The binder covers a mostly helical surface of the tail assembly chaperone from Pseudochrobactrum, along with adjoining loops. This surface mixes hydrophobic side chains with polar and charged ones.

Target sequence: MAISNIVKYESSFDYELLHPVNGTGLKIWFTLVSSASDSVKSVIRRQIDANYERQRKGKSLKASDGEVQIIDRIAACFQSWNWNGQEFRDGQGVPEFTRANILDVLSVDWIFDQVNKQVNDIENFTGS

The starting design is a 63-residue minibinder that meets it with two helices: SPPLTDDEQIIMIFMLNILYTMLRKMRKNGKGNPETEKIIEQMIRALEELLRKSDDEDDDDDQ

Folding the sequences together gives this model.
Amino acid sequence: MAISNIVKYESSFDYELLHPVNGTGLKIWFTLVSSASDSVKSVIRRQIDANYERQRKGKSLKASDGEVQIIDRIAACFQSWNWNGQEFRDGQGVPEFTRANILDVLSVDWIFDQVNKQVNDIENFTGS
Amino acid sequence: SPPLTDDEQIIMIFMLNILYTMLRKMRKNGKGNPETEKIIEQMIRALEELLRKSDDEDDDDDQ
């Protein structure tokens, strides 16, 4: 094993979604990477380049563009999930792990807030 | 000035997230303050410019 392979910058962690009022675990687990991971950095860099080009053309960042961008960054942190047989929306079954379902789950503010906090926690960064 | 270290880039990404999150909350609460939003947007632009310029520097194997 080469020395460069001892330090892996690609790491994931499991996070249990908590009830937004009482803080109890909901038995729904997200497998996440840090927003500073290489794959998420590429999304961030593409968004930065797009924002720069908009500024060069005299366009400013709209609040709605910023919300789409932050949600896209957070969605890119998801690696997998386990709903333990639970449904996200009544009658739709256990959500499959797809980009569309990730965005739908993140549209719920209290879920976005928990995931956003976790993927931007400095303690989750590995390359120091 | 020297190029950004990996730790500095990570901190700036974290700071960007905080700023975008603040803008999102202001919009959702309906209590946007145009002066505060403009300051936050200026901070976002400055951080993104620093990260964009750092991407143009040699950083193949940072050590």

All structures and outcomes here are computed predictions, and none has been confirmed by experiment. Each candidate is made from the best design so far and compared with it. Edits are always to the binder, and target residues are marked as such.

## Candidate 1

L16N+K28R+E48D ranks worse. On helix 1, N16 gains a hydrogen bond to target R73, and R28 keeps the lysine's salt bridges to target E67 and D109. On helix 2, the shorter D48 loses the salt bridge to target R73, a plausible cause, although the edits are not separated.

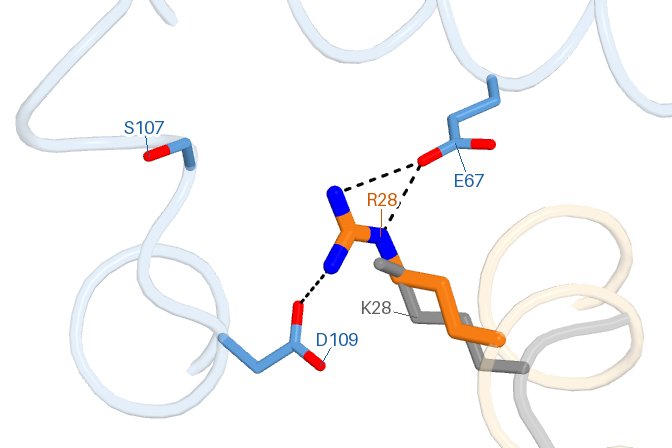
K28R beside target E67, S107 and D109, with the old side chain gray, the new one orange and target residues blue. Each close-up shows one of several predicted models, with close polar atoms joined by dashes; a bond that most other predictions lack is treated as absent in the text.

## Candidate 2

L16P ranks far worse. The leucine only grazes target R73, so there is little contact to lose, yet the binder can no longer be placed reliably. Proline lacks a backbone hydrogen bond donor and probably disrupts helix 1.

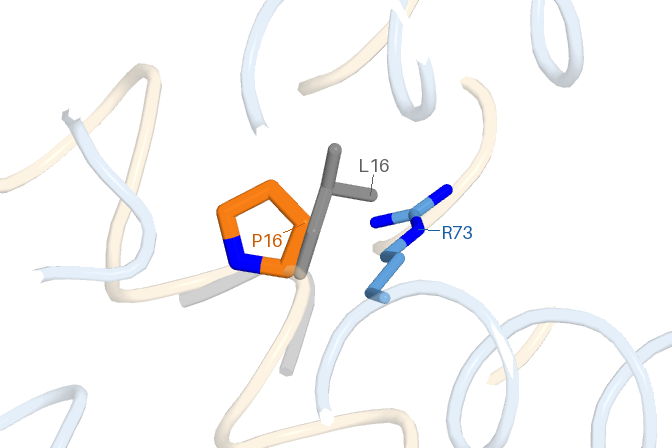
L16P beside target R73.

## Candidate 3

D7L+N17L+R27E is predicted to diminish binding greatly, leaving no dependable bound arrangement. Binder D7 has no stable contact, and R27 rests against target A63. Leucine cannot replace N17's hydrogen bonds to target N116 and N120, which may contribute.

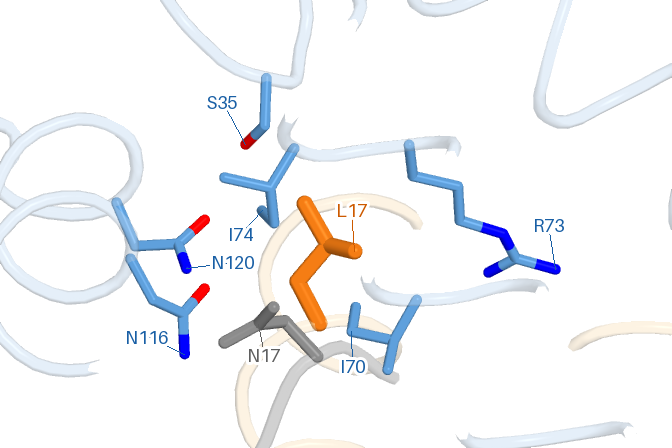
N17L among target S35, R73, N116 and N120.

## Candidate 4

R45H ranks about the same and is not kept. On helix 2, the arginine lies against target Q55 and L61. Histidine gives up the latter but hydrogen bonds to the former, apparently an even trade.

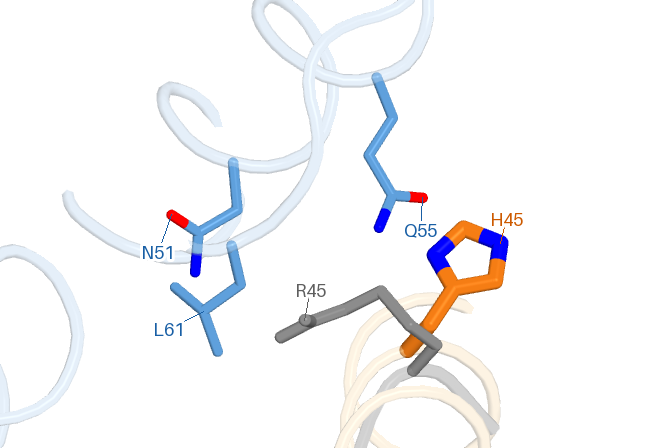
R45H near target N51, Q55 and L61.

## Candidate 5

N17L+R24I+E48Q is predicted to bind far more weakly, and its placement is uncertain. The edits remove N17's hydrogen-bonding amide and the charges that pair binder R24 with target E67 and D109, and binder E48 with target R73. Any of these losses could matter.

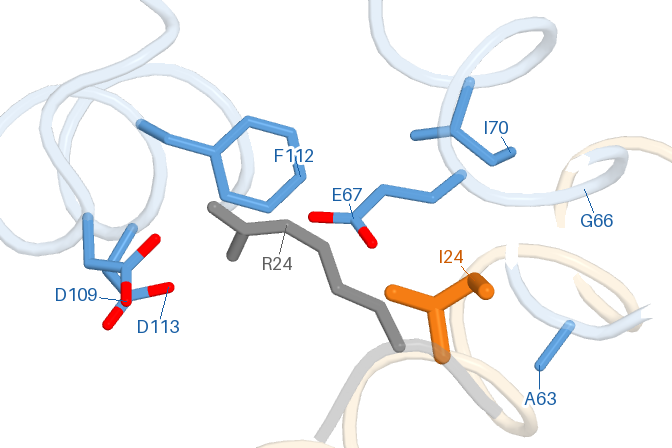
R24I among target E67, I70, D109 and F112.

## Candidate 6

R27A ranks better and is carried forward. On helix 1, alanine keeps the contact with target A63 and adds target E67, while binder R24 loses its salt bridge to that glutamate. A small, helix-favoring residue may let the surfaces settle closer, consistent with binder L23 now reaching target L61.

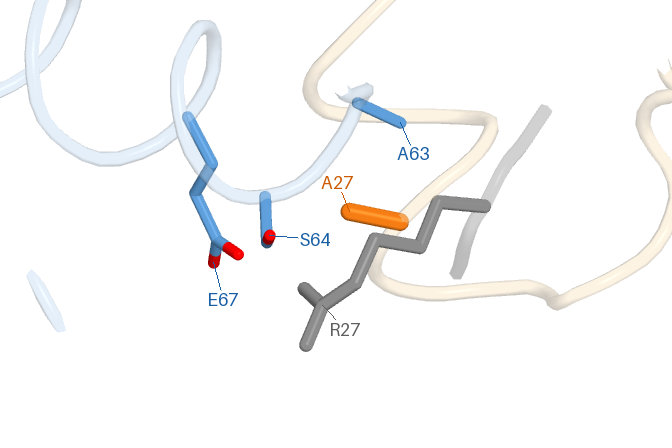
R27A beside target A63, S64 and E67.

## Candidate 7

L23M+R24Y+R45F is predicted to boost binding and becomes the best design so far. M23 extends the leucine's packing to target K62. Y24 gives up salt bridges to target D109 and D113, but hydrogen bonds to the former and adds target I71 to its contacts with target E67, I70 and F112. F45 trades a hydrogen bond to the backbone of target K59 for packing against target N51 and L61. Broader packing may explain the gain, though no single edit can be credited.

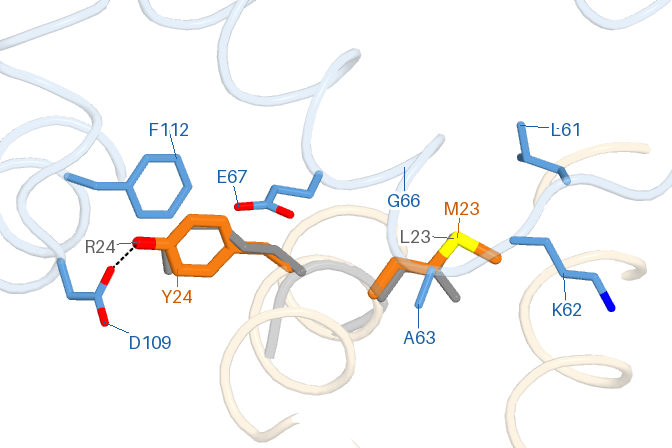
R24Y and L23M with target L61, K62, E67, D109 and F112.

## Candidate 8

K28R leaves the ranking essentially unchanged and is set aside. Arginine keeps the salt bridges to target E67 and D109 and adds a hydrogen bond to the backbone of target S107. Either positive side chain seems to suit this acidic patch.

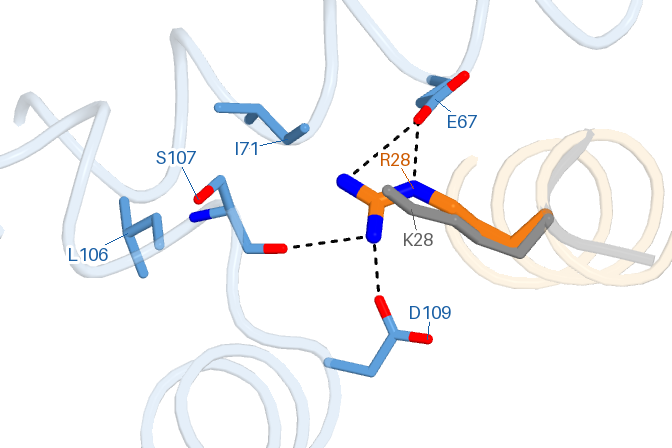
K28R near target E67, S107 and D109.

## Candidate 9

With A27D+E48A+E57A, the design ranks far worse and has no reliable placement. D27 puts a negative charge where alanine touches target E67, and A48 cannot make the glutamate's polar contacts with target N51 and R73. Both seem likelier causes than losing binder E57, which has no lasting partner on the target.

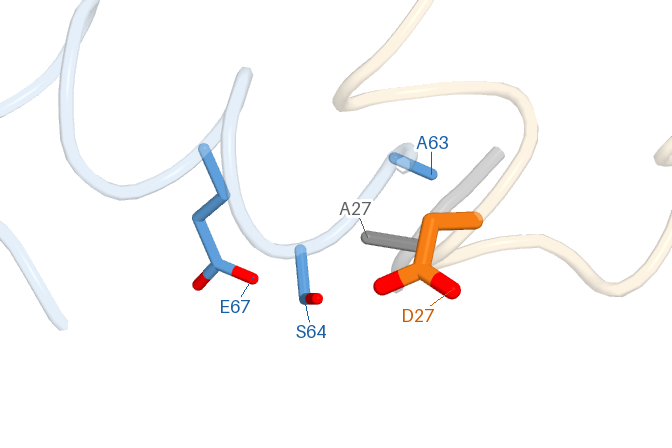
A27D beside target A63, S64 and E67.

## Candidate 10

L16E+N17Y+Y24F+E41L sharply diminishes predicted binding. Y17 brings a bulky ring to a hydrogen-bonding site, F24 lacks the hydroxyl that bonds to target D109, and L41 replaces a glutamate bonded to the backbone of target L61. The modelled complex is too uncertain to show which matters.

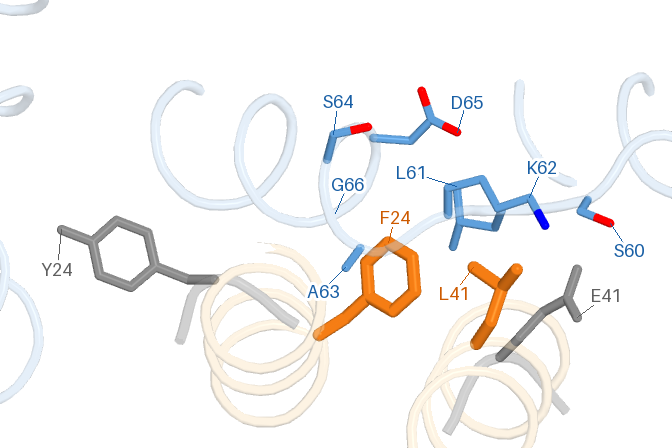
Y24F and E41L, laid onto the earlier design's pose, near target S60, L61, A63 and G66.

## Candidate 11

E41D+E49L+L51T, all on helix 2, ranks far worse. D41 keeps the hydrogen bond to the backbone of target L61, L49 sits more fully against target Y52, and T51 still meets target I48. Elsewhere, binder K28 loses its salt bridge to target D109 and binder F45 leaves target L61, but other contacts form. These changes do not clearly explain so large a drop.

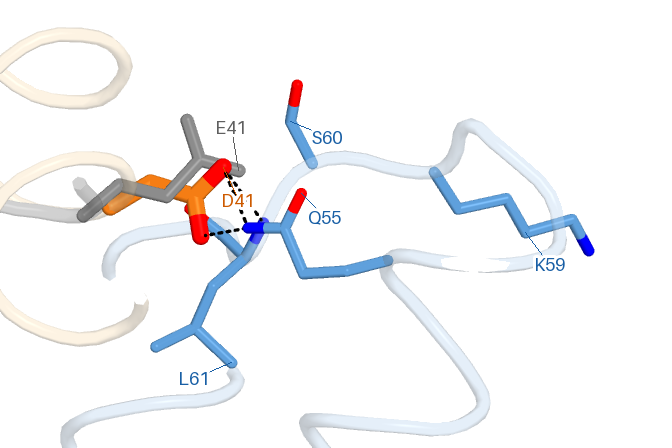
E41D near target Q55, K59, S60 and L61.

## Candidate 12

E48A alone is predicted to bind far more weakly. Alanine still touches target I48, but the hydrogen bond to target N51 and the salt bridge to target R73 disappear. These polar contacts appear central, and their loss could be enough to explain candidate 9.

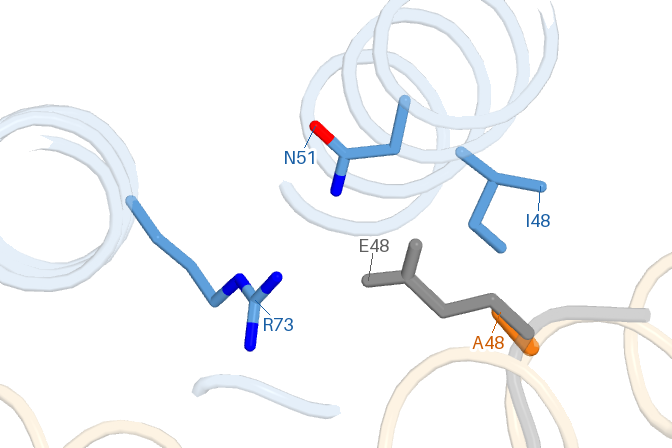
E48A with target I48, N51 and R73.

## Candidate 13

K25E+A27G+E41L ranks far worse. On helix 1, E25 turns a salt bridge with target D113 into a close approach of like charges. G27 loses the alanine's packing and may loosen the helix. L41 still touches target L61 but no longer hydrogen bonds to its backbone. Each could contribute.

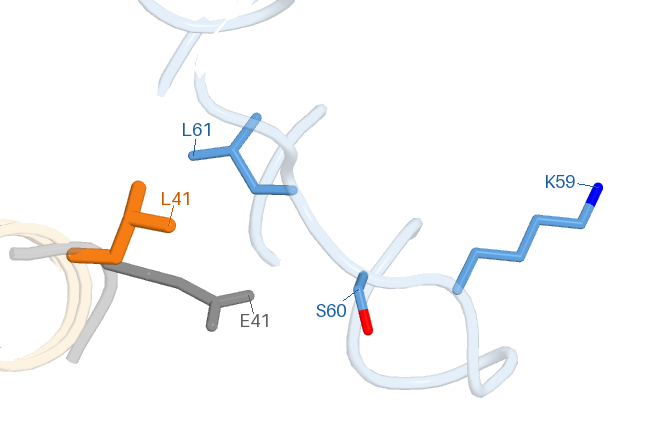
E41L beside target K59, S60 and L61.

## Candidate 14

I10A+Y20L+G32N+E41S is predicted to bind more tightly, and all its edits are kept. L20 loses the tyrosine's hydrogen bonds to target N51 and Q69 but retains packing against target G66, Q69, I70 and R73, suggesting that nonpolar contact suffices here. S41 preserves the hydrogen bond to the backbone of target L61. A10 keeps target Y9 but releases target A36, and N32, in the binder's loop, only brushes target A63.

Binder N17 also shifts, gaining a hydrogen bond to target S35 and losing that to target N116. Which edit drives the improvement is unresolved.

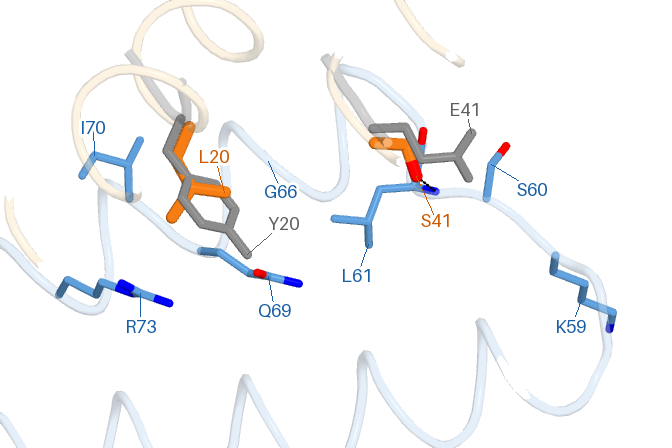
Y20L and E41S with target L61, G66, Q69, I70 and R73.

## Candidate 15

For L16R+L20N+E48L+R52P, predicted binding is far weaker, with no trustworthy bound structure. R16 brings positive charge near target R73 just as L48 removes that arginine's salt bridge partner. N20 makes a packing position polar, and P52 may distort helix 2 where arginine lies against target I48 and Y52.

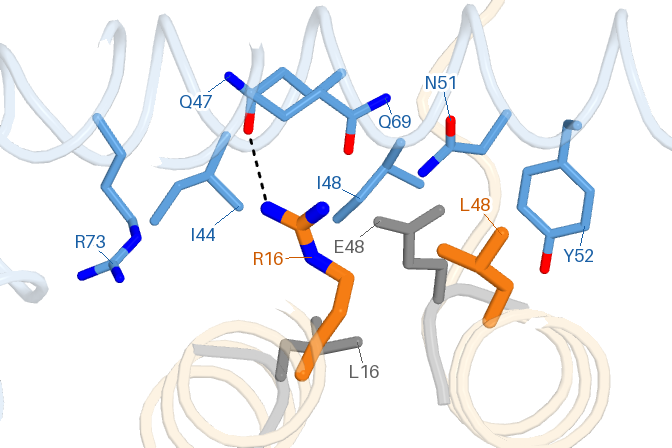
E48L and L16R among target I48, N51, Q69 and R73.

## Candidate 16

F14V+K28R+E37P+F45Y ranks about level with the best design so far and is not adopted. V14 loses packing against target Y9 and A36, and P37 loses a hydrogen bond to the backbone of target A63. R28 and Y45 gain hydrogen bonds to the backbones of target S107 and K59, respectively. These changes may cancel, or each may matter little.

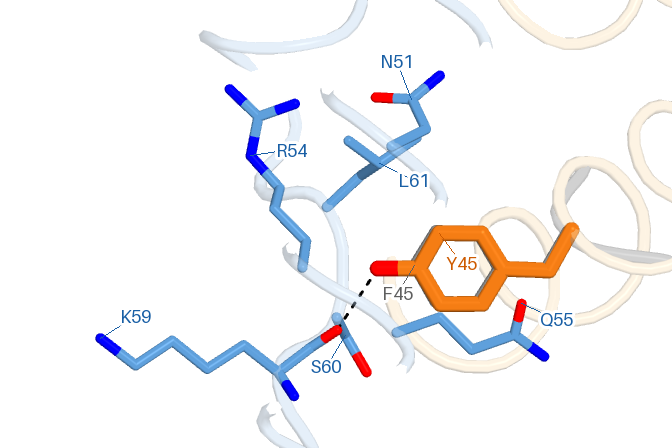
F45Y near target N51, Q55, K59 and S60.

## Candidate 17

Q9E+F14R+E48A ranks far worse. E9 exchanges a hydrogen bond to target K41 for a salt bridge to target R45, and R14 loses the phenylalanine's packing. A48 again drops the polar contacts with target N51 and R73, which candidate 12 suggests could account for the result.

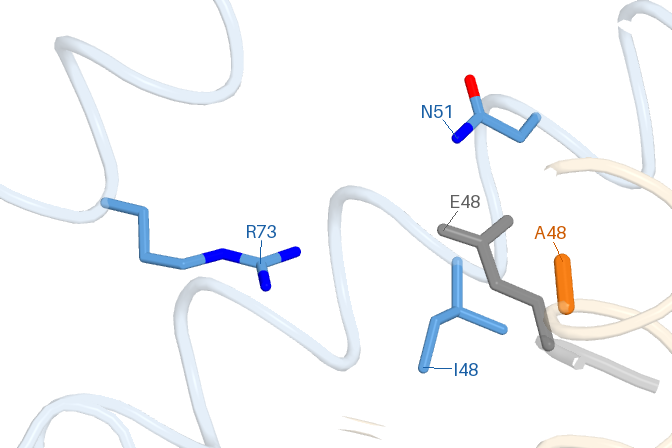
E48A beside target I48, N51 and R73.

## The final design and what the target favors

The best design overall is candidate 14, which ranks far better than the start and has a confidently predicted interface. It carries I10A+Y20L+L23M+R24Y+R27A+G32N+E41S+R45F.

Final sequence: SPPLTDDEQAIMIFMLNILLTMMYKMAKNGKNNPETEKIISQMIFALEELLRKSDDEDDDDDQ

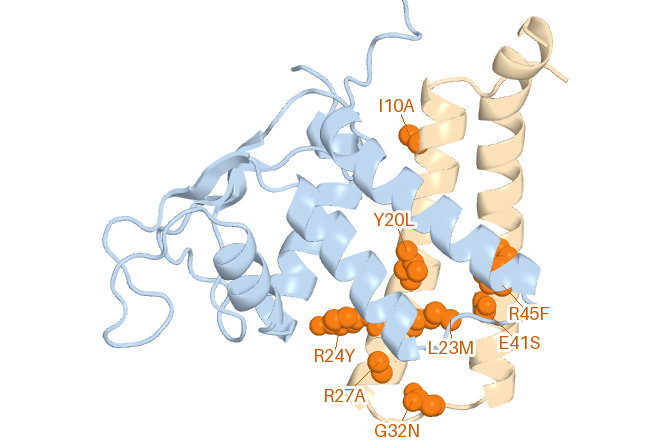
The whole final complex, with the target pale blue, the binder pale orange and side chains that differ from the start as orange spheres.

The predictions most clearly favor glutamate at binder position 48, reaching target N51 and R73, and alanine at 27, against target A63 and E67. Single edits support both.

Evidence from combined edits is less direct. It favors nonpolar or aromatic packing from binder L20 and Y24 around target I70, and from binder M23 and F45 around target L61. It also favors hydrogen-bonding side chains at binder positions 17 and 41, here asparagine and serine. At binder position 28, lysine and arginine serve about equally against target E67 and D109.

The predictions argue against proline at binder position 16 and against removing the glutamate at 48. More tentatively, they disfavor shortening that glutamate, placing large hydrophobic residues at 17, or putting negative charge at 25 or 27, beside the target's own acidic residues.